The target is a WxL domain-containing protein from Lacticaseibacillus, possibly a single domain of it: MYYQLVVTFNKGTSSAFSWYTNIAPLTITATNPELHAVPNLQFALSSGTNPTIADFYKASGVMMQYAPSKMVNSVNWDGNNAGVLAITSGGSQWRLNVQFSPFKNMTTQRNLGGSSGGTAAFSLHFADGTTMAAKDDSQPVTLYNGATQNVTTTTSTDTSLKIPQTASIQPGTYQSTATWTLVKAP

The starting design is a 67-residue minibinder: SLRIDGGDILAERPVTVDIEFDPLTEAELIEVAKKYLAENPDVKSLENYFQDDDGNITDLRVDKEED

Folding the sequences together gives this model.
């Protein structure tokens, strides 16, 4: 890519003249991709309320939706409350993975569903049309593979968390850790 | 050690995700548990937690009725 500055003096007169710079190459050096923002995720029933343990005894299980309105009170997490996912490529190819650890009851230390993980199913949806299924089993899923573009997108309210029927449920807070991994890929 | 398929890890961002389950009263838990046991014939009993009148989380076992 090349550029040249032209400055014209006395424009529109018989004594008009221009100064020209040398043609200079513009060299763009690739930098590393950067992960600028990852979303905090919080879930509630479509009504905006928490489920009770009764919802998990139903044969249909429970379906929760991404609940950004609840984020106003959750400022202490390492993500952002605006649902933003943002990566710059820096001119390099990159990949983004995410994994979710087993949901654990923070009072009893028991896993959701009484298992080693994988009871809860995420359906991730982003405004840019990216979708991905994941489970709380610490298995990474790839949201962007072999990407070369910058990404700035938001978590869609179509994002959901489904938990099938389980008798192994206790009231209180269950927590998972979402681990977002940015990889420089050739 | 870093484990990643086919590339160098540039960032790893752990972020907490939480969900909240509200407790039931004792009467609500008994009713729900009886329905669950009726719908799941291989299950003999269910133990879970309710919130008592003092706000404490208390366990309760509900056994299947044989009638």
């Amino acid at each position: 890519m090349y550029y040249q500055l032209v400055v014209t003096f006395n424009k529109g007169t018989s004594s008009a003249f221009s100064w020209y710079t040398n043609i200079a190459p513009l060299t763009i050096t690739a930098t590393n991709p950067e992960l600028h923002a990852v979303p905090n995720l919080q879930f509630a029933l479509s009504s905006g309320t928490n489920p009770t343990i009764a919802d998990f005894y139903k044969a249909s299980g429970v379906m929760m939706q991404y609940a950004p309105s609840k984020m106003v009170n959750s400022v202490n997490w390492d993500g952002n409350n605006a649902g933003v996912l943002a990566i710059t490529s820096g001119g390099s190819q990159w990949r983004l993975n995410v994994q979710f650890s087993p949901f654990k009851n923070m009072t009893t230390q028991r896993n959701l569903g009484g298992s080693s993980g994988g009871t809860a199913a995420f359906s991730l949806h982003f405004a840019d049309g990216t979708t991905m299924a994941a489970k709380d089993d610490s298995q990474p899923v790839t949201l962007y593979n072999g990407a070369t573009q910058n990404v700035t997108t938001t978590t869609s309210t179509d994002t959901s968390l489904k938990i099938p029927q389980t008798a192994s449920i206790q009231p209180g807070t269950y927590q998972s850790t979402a681990t977002w991994t940015l990889v420089k890929a050739p | 050690s870093l484990r990643i398929d086919g590339g160098d890890i540039l960032a790893e961002r752990p972020v907490t995700v939480d969900i909240e389950f509200d407790p039931l009263t004792e009467a609500e838990l008994i009713e729900v548990a009886k329905k669950y046991l009726a719908e799941n014939p291989d299950v003999k009993s269910l133990e879970n937690y309710f919130q008592d009148d003092d706000g404490n989380i208390t366990d309760l076992r509900v056994d299947k009725e044989e009638d």

The site is an extended one. The binder's first strand pairs backbone to backbone with target residues Gly172 to Lys184, laying side chains against a hydrophobic surface that includes Leu41, Phe43, Phe100 and Phe103. Further along, a binder loop, helix and second strand gather around the target's Ala54, Tyr57 and Pro171. The structures and binding changes described here are all computed, and none has been observed experimentally. Replaced residues always belong to the binder, and the partners they touch to the target.

The first step combines Ala11Ile, Thr16Pro and Phe21Ala. Ala11 touches target Leu35, Thr16 lies on Trp77 and Gln175, and Phe21 nestles among Pro51, Phe56, Leu112, Ile169 and Tyr174. According to the prediction, these replacements make the binder much worse at holding the target. No reliable complex emerges. Proline at 16 may distort the pairing strand, though the three effects cannot be separated.

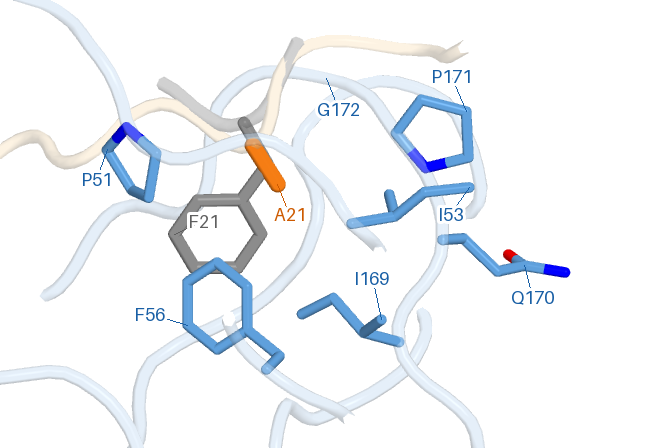
Phe21Ala near target Pro51, Phe56 and Ile169, with the old side chain gray, the new one orange and target residues blue. In every panel, a dashed line is a polar contact in that particular model; the text goes by what most predictions agree on, which may be fewer bonds.

Next come Gly6Asn and Glu20Asp. Gly6 grazes target Pro186, while Glu20 rests on Asn50 and hydrogen-bonds to Thr173. If these were made, binding would probably be about the same. The binder shifts, however: Asn6 finds no lasting partner, and Asp20 bonds to Asn50 and the backbone of Pro51 and Ile53. New contacts apparently offset those lost, and the starting design stays.

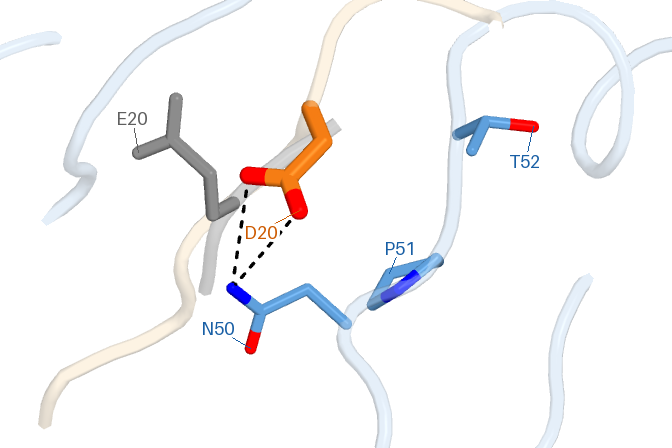
Glu20Asp by target Asn50, Pro51 and Thr52, with the old binder laid onto the new pose.

Asp8Asn, Leu10Met and Pro14Thr all fall in the first strand. Asp8 pairs with the backbone of target Lys184, Leu10 sits among Asn32, Pro33, Leu182 and Lys184, and Pro14 only brushes Asp78 and the partner strand. Predicted affinity is maintained. Asn8 and Met10 reproduce the old contacts, as conservative substitutes often do, and Thr14 meets Thr179 and Asp78. None is kept.

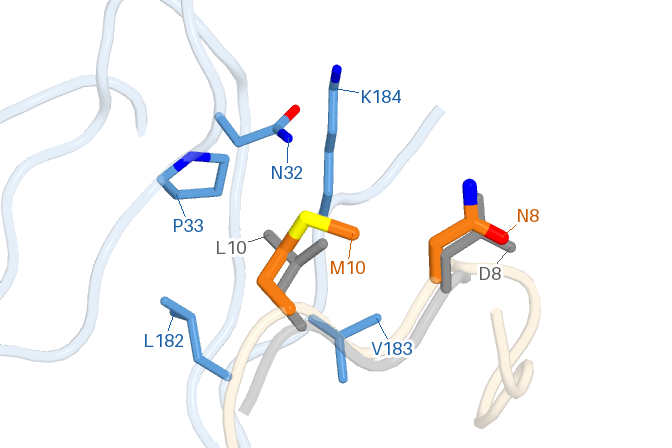
Leu10Met and Asp8Asn against target Asn32, Pro33, Leu182 and Lys184.

The following step tries Val17Leu and Asp18Gln. Val17 points into the target pocket of Leu41, Phe43, Phe100 and Phe103, whereas Asp18 makes only glancing contacts. Introducing the pair is expected to leave binding essentially intact. Leu17 trades Phe43 for Phe122 and Ala178, and Gln18 hydrogen-bonds to Gln175. The pocket seems to accept a slightly larger aliphatic group, but the design is not adopted.

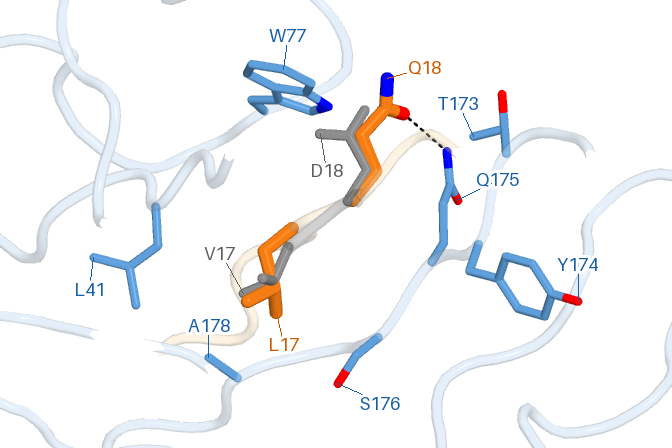
Val17Leu and Asp18Gln with target Leu41, Trp77, Gln175 and Ala178.

Glu12Ser and Glu20Ser shorten two acidic side chains, the first skimming target Thr179 to Thr181, the second touching Asn50 and Thr173. The prediction has this binder no better or worse at holding the target. Ser12 remains peripheral and Ser20 keeps the hydrogen bond to Thr173, suggesting that neither charge is essential. The start is still the best design so far.

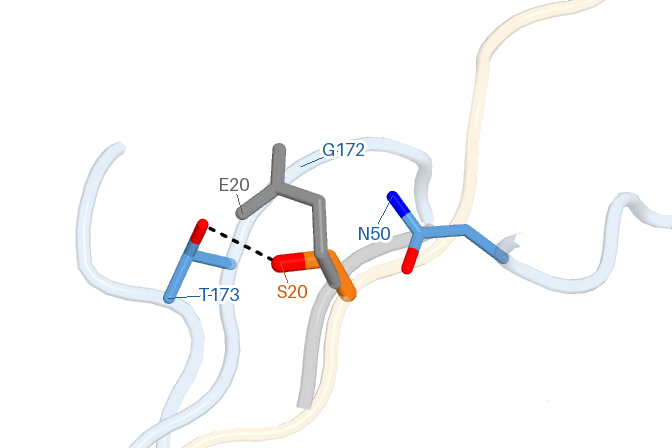
Glu20Ser beside target Asn50, Gly172 and Thr173.

Pro14Glu is then paired with Phe21Ala, replacing the proline that brushes target Asp78 and the ring lodged between Pro51, Phe56 and their neighbours. With these made, binding would probably be improved. Glu14 lies across Thr177 and Thr179 and makes a backbone hydrogen bond to Asp78. Ala21 gives up Pro51 and Leu112 but retains Phe56, Ile169 and Tyr174. Removing proline may regularize the strand, although Thr14 brought no gain earlier, and losing the ring may let the loop settle. Neither can be credited alone, and both go forward in the new best design so far.

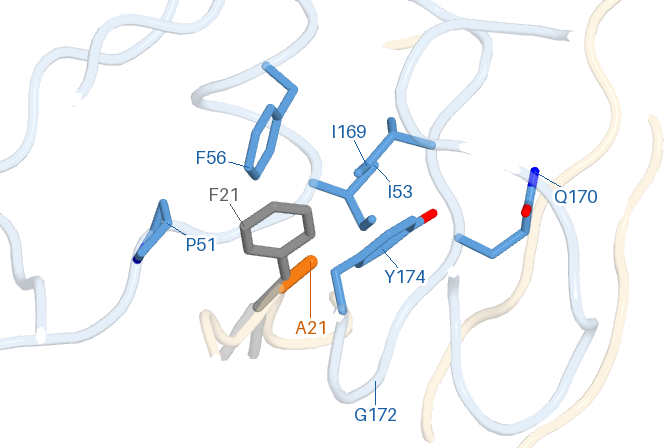
Phe21Ala among target Pro51, Phe56, Ile169 and Tyr174.

On that background come Arg13Glu and Val15Thr. Arg13 hydrogen-bonds to the backbone of target Leu35 and His36 and pairs with Trp180; Val15 touches Asp78 and pairs with Ala178. Computed affinity is greatly worsened. The strand slips by two residues, so that Glu13 pairs with Ala178, close to the like-charged Asp78, and Thr15 enters the phenylalanine pocket. Charge repulsion and a hydroxyl in oily surroundings are both plausible costs.

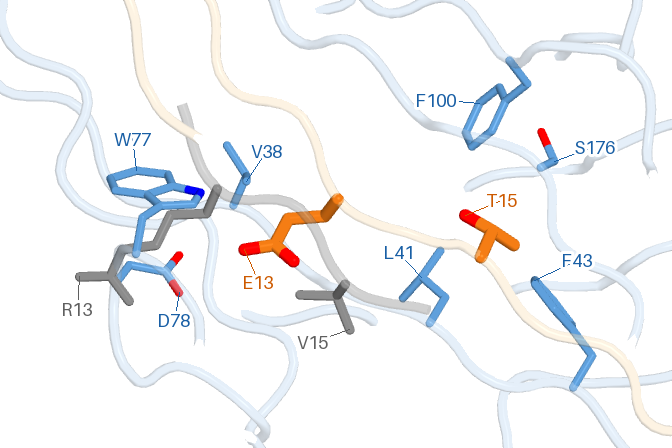
Arg13Glu and Val15Thr near target Phe43, Trp77, Asp78 and Phe100, with the old binder laid onto the new pose.

Another step joins Asp8Asn to Ile19Glu. Asp8 pairs with target Lys184, and Ile19 is tucked against Met64, Phe103 and Tyr174. Introducing these is predicted to lower binding sharply. The binder has no convincing placement. Since Asn8 was tolerated before, the likelier cause is burying a carboxylate among hydrophobic side chains.

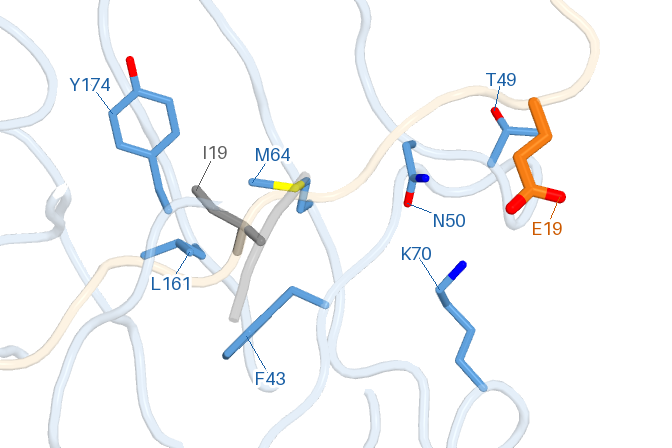
Ile19Glu near target Phe43, Met64 and Tyr174, with the variant laid onto the earlier design's pose.

Asp8Glu, Leu10Thr and Arg13Pro alter the residue paired with target Lys184, the leucine against Pro33 and Leu182, and the arginine reaching Leu35 and His36. According to the prediction, they make the binder worse at holding the target. The strand slides again, leaving Glu8 on Thr181 and Val183, Thr10 on Thr181 alone, and Pro13 against Val38, Pro39 and Trp180. Proline has no amide hydrogen to donate and threonine offers less nonpolar surface, so either could undermine the original register.

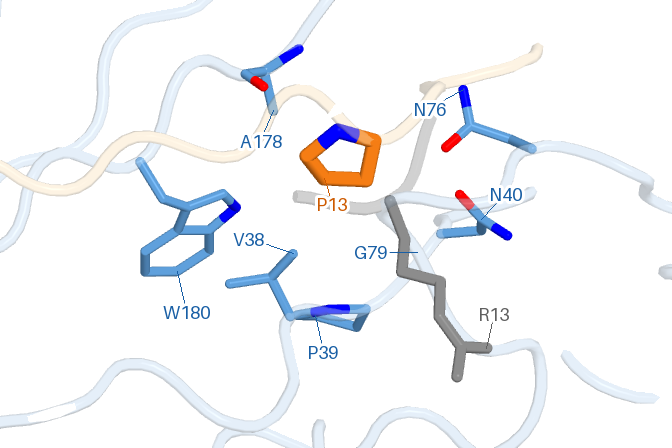
Arg13Pro by target Val38, Pro39 and Trp180, with the old binder laid onto the new pose.

Next are Glu14Pro and Asn48Phe. Glu14 lies on target Thr177 and Thr179, while Asn48, in the second strand, hydrogen-bonds to Tyr57 and the backbone of Ile169. If these were made, binding would probably be severely compromised. The binder moves, Pro14 ends up at Gln175, and Phe48 merely leans on Tyr57. A phenyl ring cannot supply the amide's hydrogen bonds, though the restored proline may share the blame.

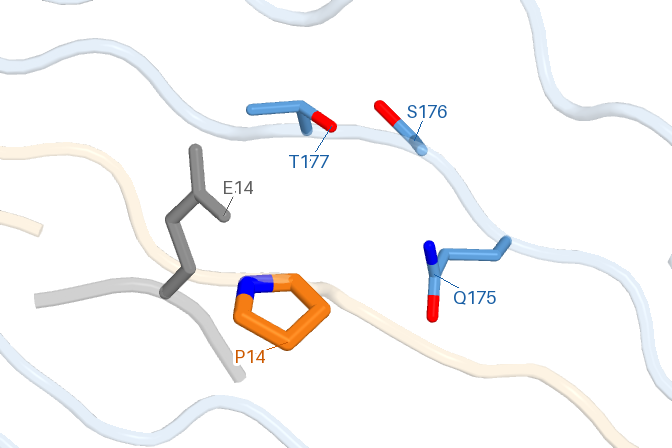
Glu14Pro by target Gln175, Ser176 and Thr177, with the old binder laid onto the new pose.

Gly6Tyr, Val17Tyr and Leu24Trp bring in three aromatics. Gly6 grazes target Arg95 and Pro186, Val17 occupies the phenylalanine pocket, and Leu24 covers Thr52, Ile53 and Ala54. Predicted affinity falls steeply. Tyr6 gains no stable contact and Trp24 loses Thr52. Tyr17 hydrogen-bonds to Pro39 and Trp180 but leaves Phe43 and Phe103, perhaps because it is too long for the pocket; its share of the loss is uncertain.

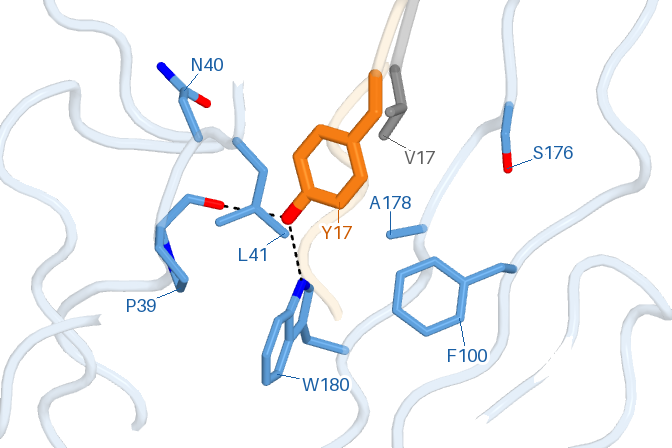
Val17Tyr among target Pro39, Leu41, Phe100 and Trp180.

Tyr36Ala and Tyr49Phe lie outside the first strand. Tyr36, on the helix, touches target Tyr57, Gln165 and Ala167, and Tyr49 rests on Gln170 and Pro171. Introducing them is expected to lower binding greatly. Neither new residue stays in touch with the target, and the binder's Val32 also lets go of Ala54 and Tyr57. This whole patch appears to loosen, whether from losing one ring, the other's hydroxyl, or both.

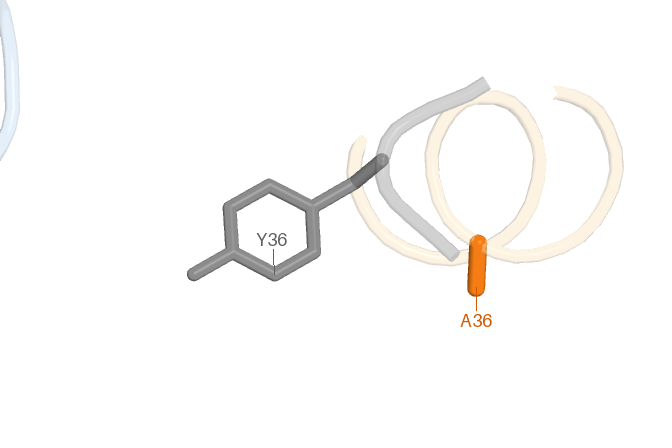
Tyr36Ala, with the old binder laid onto the new pose and no target residue close enough to be drawn.

Then come Asp8Glu and Glu12Gly. Asp8 pairs with target Lys184, and in this background Glu12 hydrogen-bonds to Thr181. The prediction finds the binder no better or worse at holding the target. Glu8 preserves the backbone bond, which needs no particular side chain. Gly12 loses Thr181, apparently at little cost. Neither is carried forward.

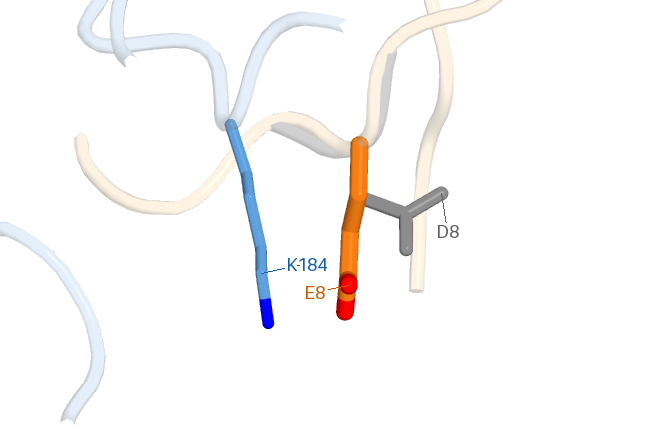
Asp8Glu beside target Lys184.

Leu10Val with Glu14Pro changes the leucine among target Asn32, Pro33, Leu182 and Lys184, and the glutamate on Thr177 and Thr179. Were these made, binding would probably be compromised. The binder sits differently, with Val10 hardly reaching Thr179 to Thr181 and Pro14 again at Gln175. Valine may be too short for a site that suited leucine and methionine, but the proline is equally suspect.

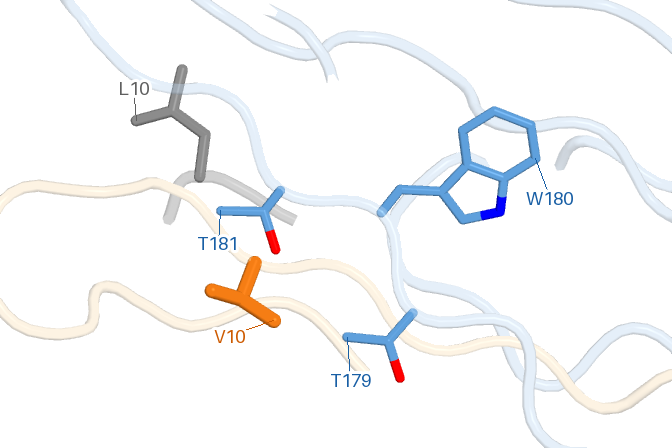
Leu10Val near target Thr179, Trp180 and Thr181, with the old binder laid onto the new pose.

The next step combines Thr16Glu, Val32Ala and Lys44Glu. Thr16 touches target Gln175, Val32 rests on Ala54 and Tyr57, and Lys44 has no regular partner. Computed affinity is improved. Glu16 reaches Trp77 and hydrogen-bonds to Gln175, Ala32 keeps the valine's partners, and Glu44 stays clear of the target. The new polar contact is an attractive explanation, but it is not tested alone. All three enter the best design so far.

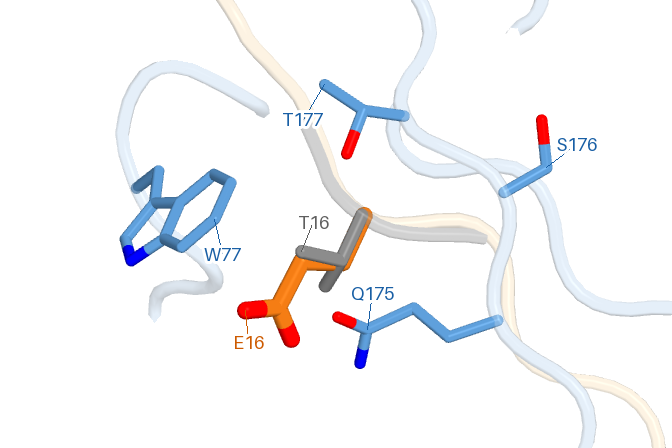
Thr16Glu with target Trp77 and Gln175.

Arg3Asp and Glu16Asp follow. Arg3 has no settled contact, while Glu16 engages target Trp77 and Gln175. Introducing these should, by the prediction, leave binding about where it is. Asp16 keeps the same partners. Asp3 forms a salt bridge with Arg95, but the binder's Asp5 loses its bond to that arginine, so the two may cancel. The design is not adopted.

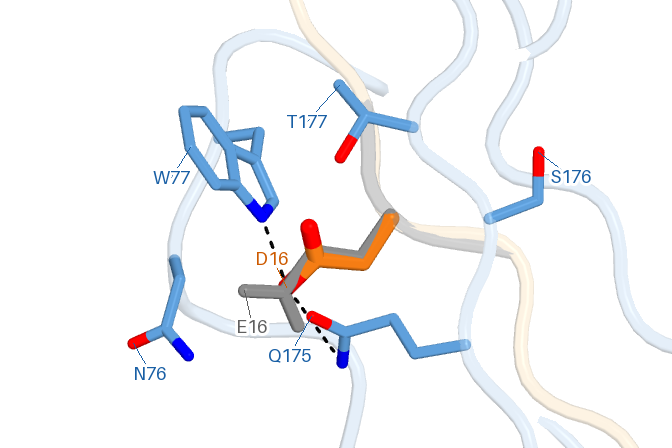
Glu16Asp by target Trp77 and Gln175.

Val17Ile is tried with Pro23Ala. Val17 fills the target's phenylalanine pocket, now including Phe122, and Pro23 touches Pro171. According to the prediction, the pair makes the binder no better or worse at holding the target. Ile17 meets the same hydrophobic residues and Ala23 still touches Pro171, so both look like near-equivalent substitutes. Neither is retained.

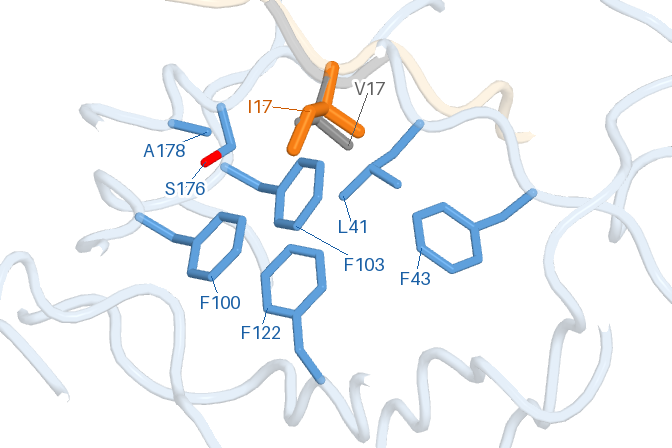
Val17Ile among target Leu41, Phe43, Phe100, Phe103 and Phe122.

Arg13Met, Val17Ile and Asn48Tyr replace the arginine lying on target Leu35, Val38 and Asp78, the pocket valine, and the asparagine bonded to Tyr57 and Ile169. If these were made, binding would probably be badly compromised. No dependable complex is obtained. Ile17 was just tolerated, which points to lost hydrogen bonding at 13 or 48, or to crowding by the tyrosine.

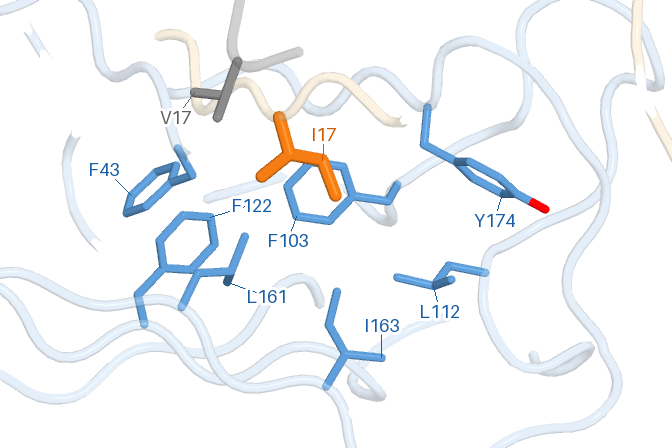
Val17Ile near target Phe43, Phe103 and Phe122, with the variant laid onto the earlier design's pose.

The best design overall carries Pro14Glu, Thr16Glu, Phe21Ala, Val32Ala and Lys44Glu. It is predicted to bind far better than the start, with a confidently modelled interface, and its sequence is: SLRIDGGDILAEREVEVDIEADPLTEAELIEAAKKYLAENPDVESLENYFQDDDGNITDLRVDKEED

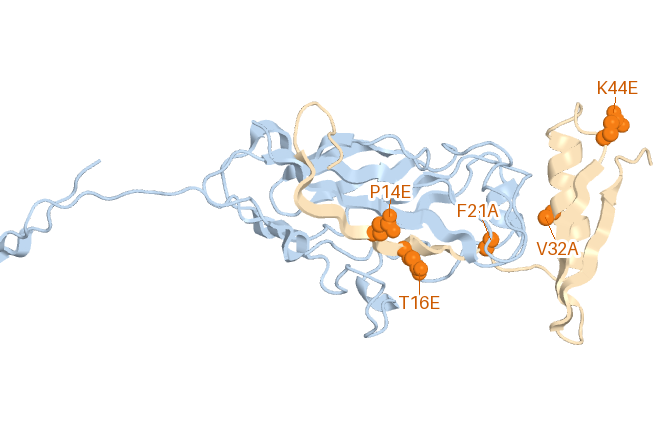
The whole final complex, with the target pale blue, the binder pale orange and side chains that differ from the start as orange spheres.

For this target, the predictions favor a binder strand that pairs continuously with Gly172 to Lys184 and presents suitably sized hydrophobic groups: leucine or methionine at binder position 10, valine, isoleucine or leucine at 17, and isoleucine at 19. They favor arginine at 13, reaching the target backbone near Leu35, glutamate at 14, and an acidic residue at 16 facing Trp77 and Gln175. Alanine suffices at 21 and 32, and positions 8, 12 and 20 are comparatively forgiving. Beyond the strand, the favored designs keep Asn48 for its hydrogen bonds and Tyr36 and Tyr49 against the target's Tyr57 and Pro171 patch. Every step changed several residues, so these preferences are inferences, but the predictions argue against introducing proline into the pairing strand, shortening 10, placing acid at 13 or 19, and putting aromatic rings at 17 or 48.